The target is a Bacillota protein containing a peptidase S24/S26A/S26B/S26C domain. The site considered here is a patch of strands and loops, with nonpolar side chains bordered by acidic ones.

Target sequence: MSRIDQMAQLVLADPTITAKELAQKMGYAEQKSVYYWLEKAGYRGMKDFKKSVLSGCFQFAKVPGEIPAVKDSIKLPIPLYTGDRMRSLDCSEFLHSRLGPESFAIQVSGEKSGHPGSPGDILIIDPEAPCDQGSIVLVSINGRPHQARVYYMPGKSPIYVDTDNPSLLLSPDFVMGKVVFVVKHAI

The starting design is a helical minibinder of 68 residues: SVDEKLREAMREMSKEFKRNGISNEEEEEKLLKRSLKKLIREVGSKNPEQRFIFEVLLRRFLRRLARQ

Predicted complex (target, then binder):
Amino acid sequence: MSRIDQMAQLVLADPTITAKELAQKMGYAEQKSVYYWLEKAGYRGMKDFKKSVLSGCFQFAKVPGEIPAVKDSIKLPIPLYTGDRMRSLDCSEFLHSRLGPESFAIQVSGEKSGHPGSPGDILIIDPEAPCDQGSIVLVSINGRPHQARVYYMPGKSPIYVDTDNPSLLLSPDFVMGKVVFVVKHAI
Amino acid sequence: SVDEKLREAMREMSKEFKRNGISNEEEEEKLLKRSLKKLIREVGSKNPEQRFIFEVLLRRFLRRLARQ
């Protein structure tokens, strides 16, 4: 995240923030560093910058090697063939419409052989998604992710069984969320 | 073990949540950041994935506390 983007986030978090407070939060010794970055980005001062940010006109940067906080989507419309018709798939809209705001991705380690994700696959997890019988969840064991299946029993707390090693002890307290998508490597 | 430290972090977080009367998202986020920083230090975690896993787990736990 660029310096100007970090300053924009701070303005969104506190619209009354002063240049002095912004400098303190950015770790600058003097507020002149704030005005340097504002001028570098083409703003005439704090008032101009705040107006842009708070009105929604501010554009967070898309720079290679910098990943903006979740706001940007990549629009990649590709043909989708559904057997009896052709439609257009925008992968960004497809995923966003099916994922909660706290969703995240983890790549399956080459040391694990769980199911449904194989080594190199990407698991997309939604911590807030409801689970059903046999849902796959991600569970932490010693700070490492494990794929597990959830089983519900009448009148009892659900149990979690590692899909690779059913002998492992899995804590319900260490469930990270439901695996809602698996992105398979094509080979 | 890592799991023992994680459980202790959750217990400490629960005590601070109740003792301080935490009731808004700003206070929750501050508690989360403090608890996560301490856990990372105590485990000696150098793995970014593991640190992220700790954040996910503590955040989910904190949300359970907020619903009580």

All structures and outcomes described here come from computation, and none reflects a measured affinity.

In the starting model, L6 and M10 of the binder's first helix rest against target F174, while F52, I53, V56 and L57 of its third helix cover target F104, P145, F174 and M176. Binder R7 and R63 pair with acidic target residues. Each mutant is made from, and compared with, the best design so far, called the template.

Mutant 1 changes D to E at position 3, R to L at position 7 and R to M at position 63. In the template, D3 hydrogen-bonds to the backbone of target N142, R7 bonds to target S171 and D173, and R63 forms salt bridges with target E102 and E128. The mutant is predicted to bind far worse. E3 keeps its hydrogen bond, but L7 and M63 offer only packing, and binder M10 leaves target F174. The lost charge pairs are a likely cause.

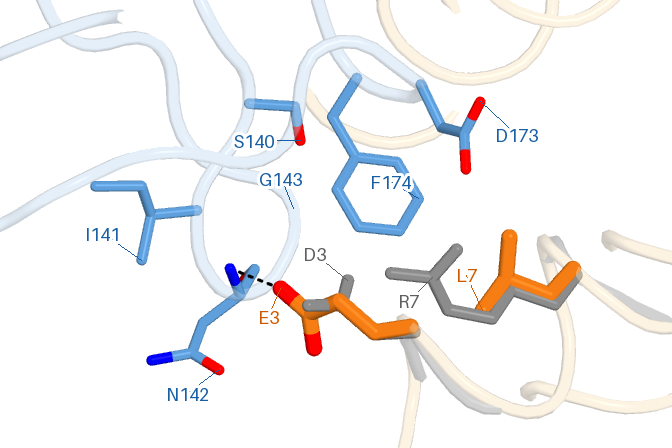
Substitutions D to E at position 3 and R to L at position 7, with old side chains gray, new ones orange, and target residues including N142, D173 and F174 blue. The close-ups each come from a single predicted structure, whose polar contacts are dashed; some don't hold up in repeat predictions, and the text doesn't count them.

Mutant 2 changes V to L at position 56, R to E at position 63 and R to K at position 67. V56 lies against target F104 and M176, R63 pairs with the two target glutamates, and R67 has no stable partner. The combination is expected to hurt greatly, and the binder can no longer be placed reliably. Repulsion between E63 and those glutamates may contribute.

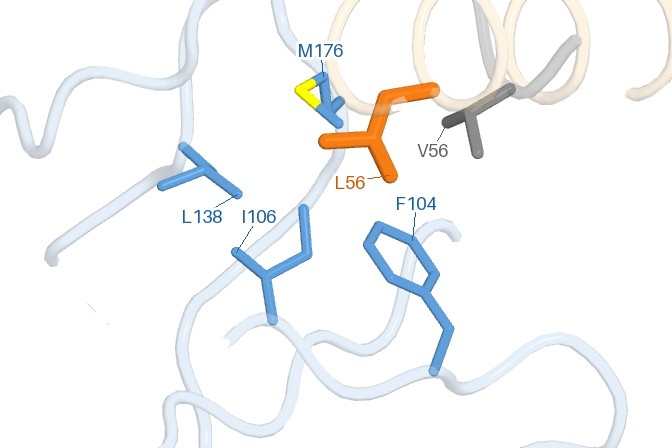
V to L at position 56, overlaid near target F104, I106 and M176.

Mutant 3 changes I to R at position 53, where the isoleucine contacts target R144, P145 and M176. It is predicted to bind much worse, with no dependable model of the complex. Arginine probably suits this spot poorly because it brings a positive charge onto a nonpolar surface beside target R144.

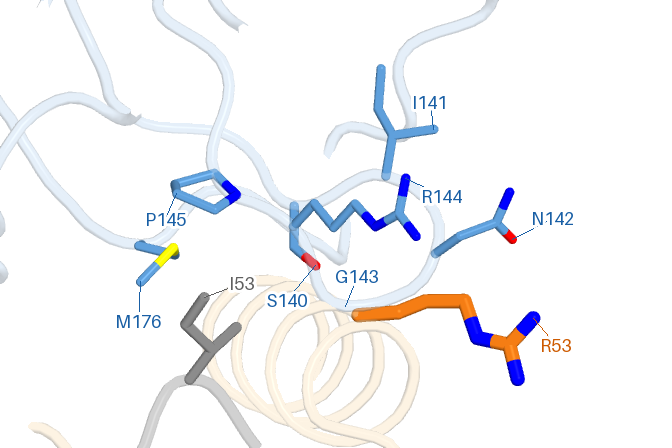
I to R at position 53, overlaid near target R144, P145 and M176.

Mutant 4 combines N to S at position 47, Q to M at position 50 and R to K at position 63. Loop residue N47 makes no lasting contact, Q50 rests on target G143, and R63 holds its salt bridges. Predicted binding is far worse. No trustworthy complex emerges to show which substitution is responsible.

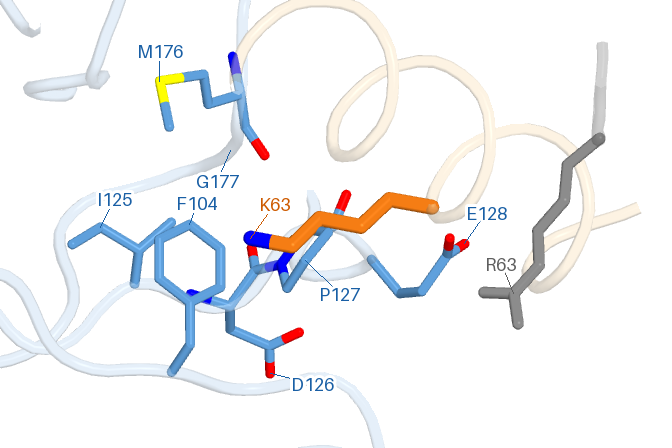
R to K at position 63, overlaid near target P127 and E128.

Mutant 5 changes L to M at position 6, V to I at position 56 and R to D at position 63. L6 touches target F174, V56 meets target F104 and M176, and R63 engages the glutamates. These substitutions are expected to hurt severely, and the binding geometry becomes uncertain. As in mutant 2, an acid facing acids is suspect, although both mutants also enlarge residue 56.

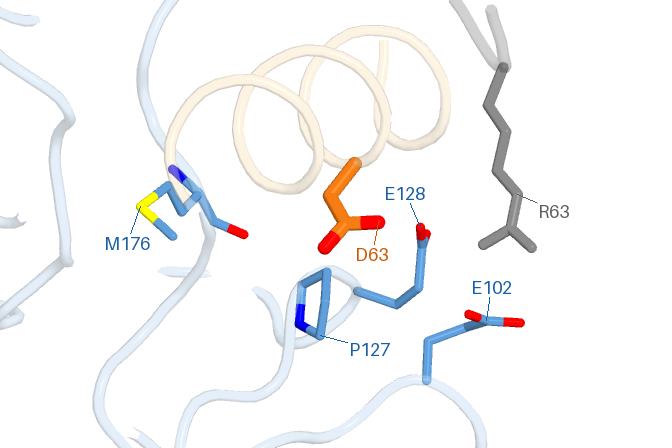
R to D at position 63, overlaid near target E102 and E128.

Mutant 6 changes E to M at position 25, in the second helix, along with R to I at position 51 and F to H at position 52. Of the old residues, only F52 steadily touches the target, at F104. The mutant is predicted to bind better and becomes the template. H52 still meets target F104, and binder E49 now reaches target I106. These small differences do not clearly explain the gain.

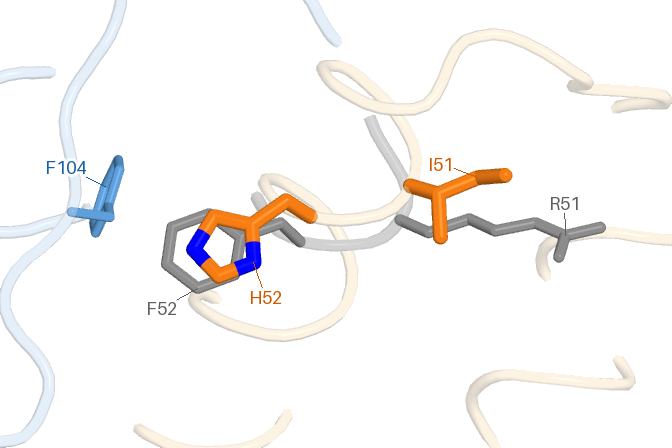
F to H at position 52 and R to I at position 51, with target F104.

Mutant 7 carries D to E at position 3, Q to H at position 50 and R to K at position 63. D3 contacts target N142 and F174, Q50 lies on target G143, and R63 pairs with the glutamates. The set is expected to hurt greatly and yields no reliable complex. It shares changes at positions 50 and 63 with mutant 4.

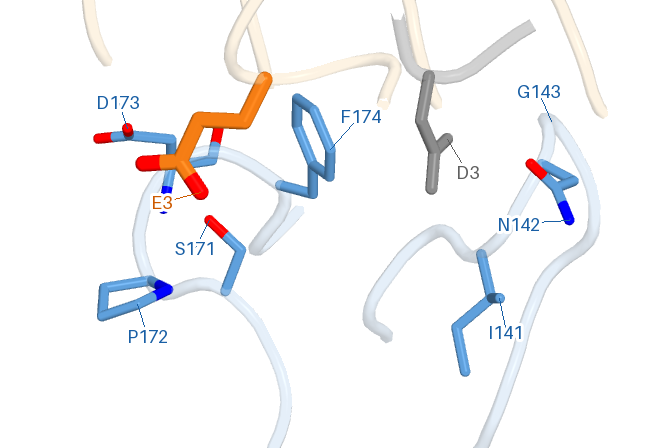
D to E at position 3, overlaid near target N142, D173 and F174.

Mutant 8 changes only Q to M at position 50, opposite target G143. It is predicted to bind far worse, with no settled placement. This substitution could therefore account for mutant 4. Histidine here also accompanies a large loss, so glutamine's shape or amide group may suit the exposed backbone of this target loop.

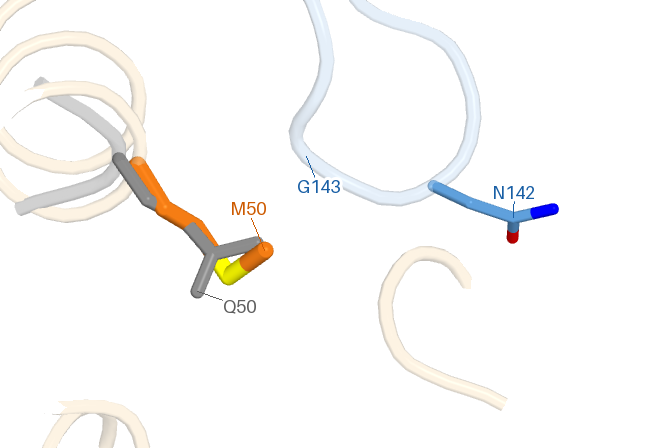
Q to M at position 50, overlaid near target N142 and G143.

Mutant 9 changes L to W at position 57, which sits against target F174 and M176. The substitution is expected to hurt badly, leaving no credible bound arrangement. Tryptophan is hydrophobic, but its rigid double ring is probably too large for the space leucine fills.

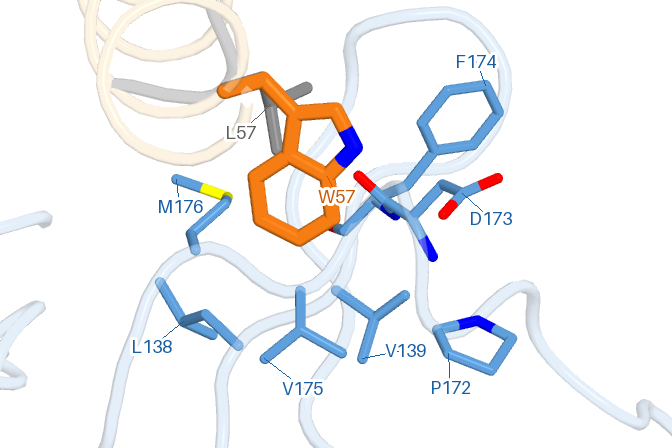
L to W at position 57, overlaid near target F174 and M176.

Mutant 10 combines R to K at position 7, V to I at position 56 and R to K at position 63. R7 bonds to target S171 and D173, V56 covers target F104 and M176, and R63 bridges target E102 and E128. The mutant is predicted to bind worse. The binder shifts: K7 keeps target D173 but loses S171, K63 keeps only target E102, and H52 leaves target F104, although I56 retains valine's partners. Together, even conservative substitutions seem able to disturb the fit.

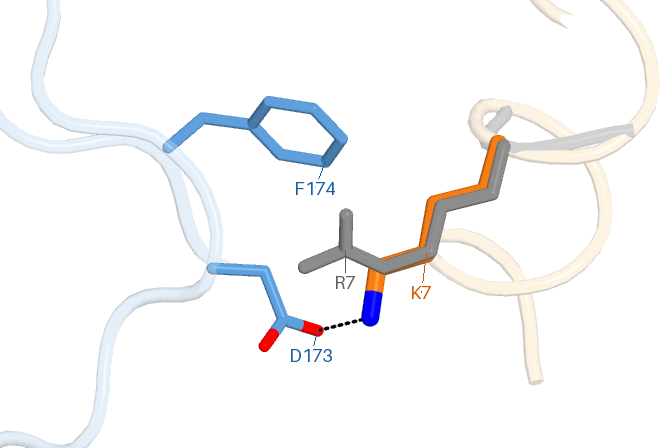
R to K at position 7, with target D173 and F174.

Mutant 11 changes only R to K at position 63, the partner of target E102 and E128. It is predicted to bind about as well as the template, which keeps its arginine. Lysine preserves the salt bridges, suggesting that positive charge is what matters here. The losses in mutants 4, 7 and 10 thus probably involve their other substitutions.

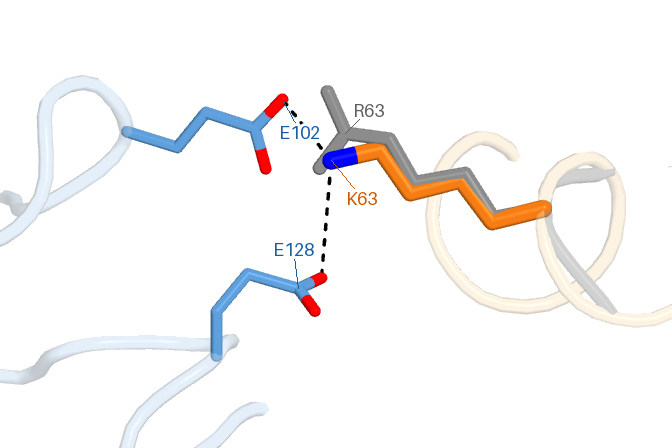
R to K at position 63, with target E102 and E128.

Mutant 12 changes P to I at position 48, where the third helix begins and proline has no regular contact with the target. The substitution is expected to make little difference and is not kept. Isoleucine finds no partner either, which may explain the tolerance.

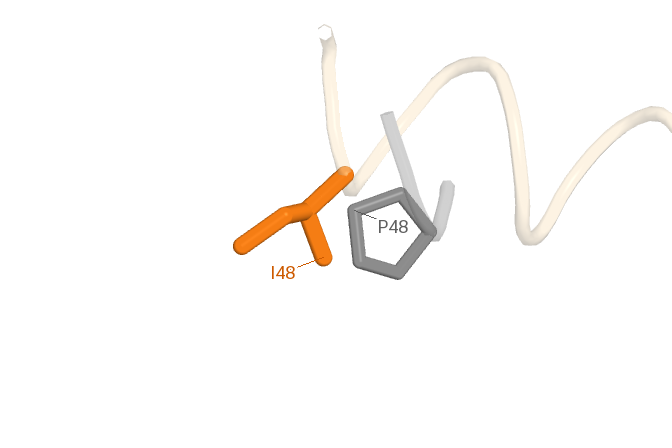
P to I at position 48, with no target residue near enough to draw.

Mutant 13 changes F to L at position 54, L to G at position 57 and R to S at position 63. F54 only grazes target G143, L57 covers target F174 and M176, and R63 supplies salt bridges. Predicted binding is much worse, and the complex is poorly defined. Glycine removes a nonpolar side chain and tends to weaken helices, while serine removes the charge, so either could be costly.

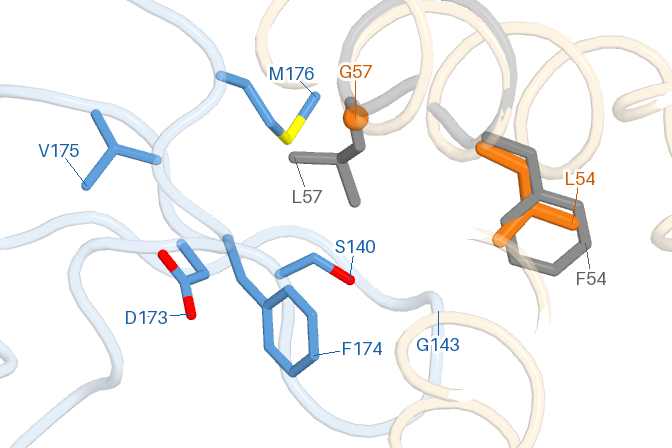
L to G at position 57 and F to L at position 54, overlaid near target G143, F174 and M176.

Mutant 14 changes L to F at position 57, R to Y at position 59 and R to M at position 60. L57 meets target F174 and M176, R59 brushes target E102, and R60 hydrogen-bonds to the backbone of target P127 and V175. The trio is expected to hurt greatly and gives no reliable placement. Methionine cannot donate those hydrogen bonds, and phenylalanine may crowd position 57.

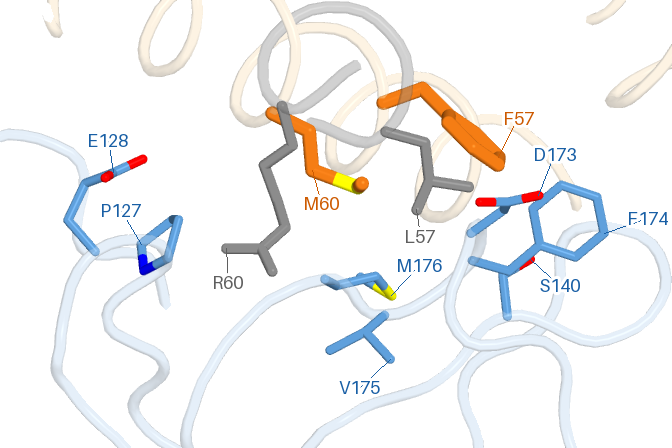
R to M at position 60 and L to F at position 57, overlaid near target P127, F174, V175 and M176.

Mutant 15 changes E to L at position 49, where glutamate leans on target I106. This substitution is expected to help, and the mutant becomes the template. L49 settles against target Y81 and P145, binder P48 now touches target Y81 and D84, and H52 gains a hydrogen bond to target Y81. A nonpolar side chain probably suits the tyrosine and proline rings better than a carboxylate does, letting this end of the helix extend the interface.

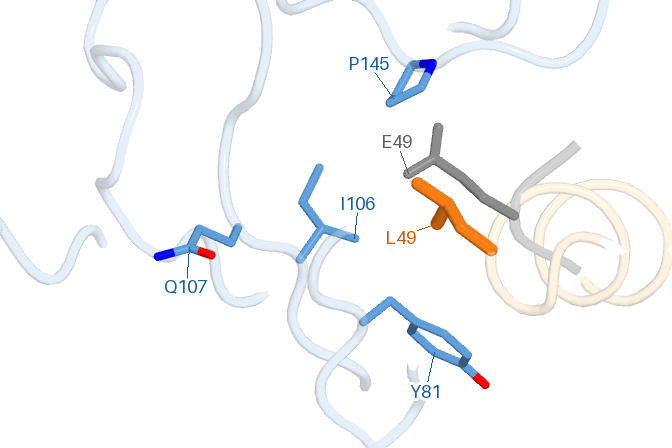
E to L at position 49, with target Y81, I106 and P145.

Mutant 16 changes D to Y at position 3, R to F at position 7 and V to Y at position 56. D3 bonds to target N142, R7 bonds to target S171 and D173, and V56 sits among target F104, P127 and M176. The mutant is predicted to bind far worse, with no convincing complex. The aromatic rings plausibly sacrifice polar bonds in the first helix and overfill the space at position 56.

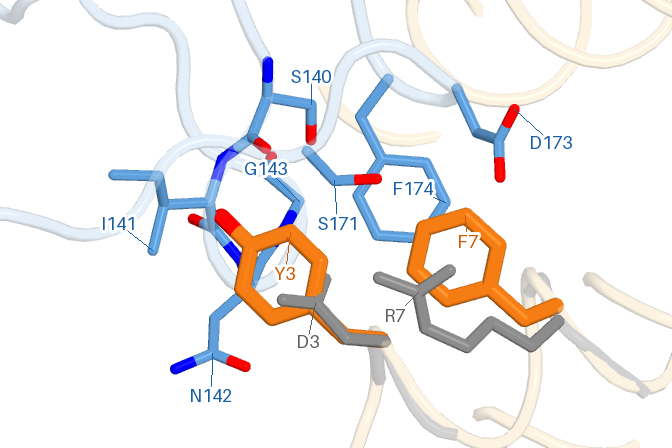
D to Y at position 3 and R to F at position 7, overlaid near target N142, S171, D173 and F174.

Mutant 17 combines N to W at position 47, P to R at position 48 and R to E at position 64. In this template, N47 skims target G83 and D84, P48 contacts target Y81 and D84, and R64 forms a salt bridge with target D173. The changes are expected to hurt severely, leaving the binder's position uncertain. Charge reversal beside target D173 and disturbed packing near target Y81 are both possible causes.

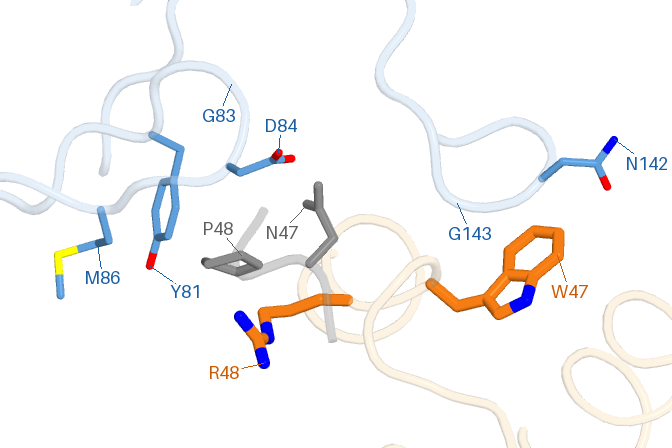
P to R at position 48 and N to W at position 47, overlaid near target Y81, G83 and D84.

Mutant 18 changes M to E at position 25, restoring the starting residue where methionine makes no lasting target contact. Predicted binding is essentially unchanged, and the template keeps M25. Glutamate has no steady partner either, so the gain in mutant 6 more likely comes from position 51, position 52 or both.

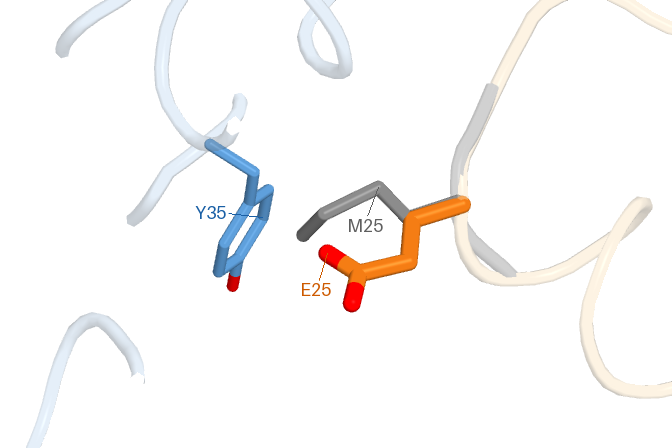
M to E at position 25, with target Y35.

The best design is mutant 15, which carries M25, L49, I51 and H52 and is predicted to bind far better than the starting design, with a confidently modelled interface.

Final sequence: SVDEKLREAMREMSKEFKRNGISNMEEEEKLLKRSLKKLIREVGSKNPLQIHIFEVLLRRFLRRLARQ

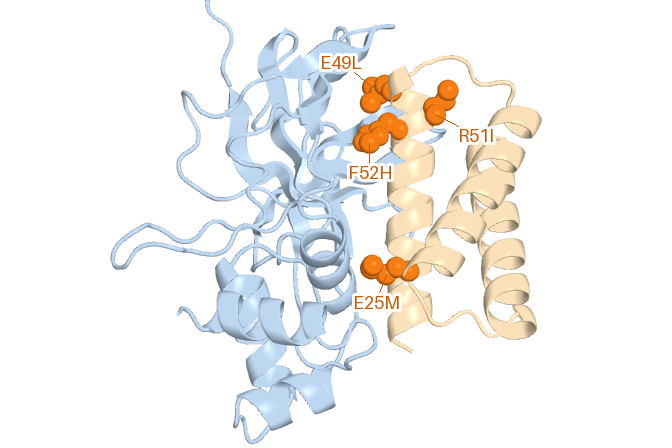
The final complex, with the target pale blue, the binder pale orange and side chains that differ from the start as orange spheres.

Against this target, the predictions favor a third helix with closely fitted aliphatic side chains: L49 on target Y81 and P145, and I53, V56 and L57 around target M176. Binder H52 adds a hydrogen bond to target Y81, and glutamine is preferred at position 50, against target G143. In the first helix, L6 and M10 cover target F174.

Around this core, the favored designs keep D3 and R60 bonded to the target backbone and meet the target's acids with positive charge. R7 and R64 face target D173, R59 faces target E102, and either arginine or lysine at position 63 faces target E102 and E128. The predictions argue against arginine at position 53, methionine at position 50 and tryptophan at position 57. Less directly, since those substitutions come in groups, they also discourage enlarging residue 56, putting glycine at position 57, and removing or reversing the positive charges at the rim.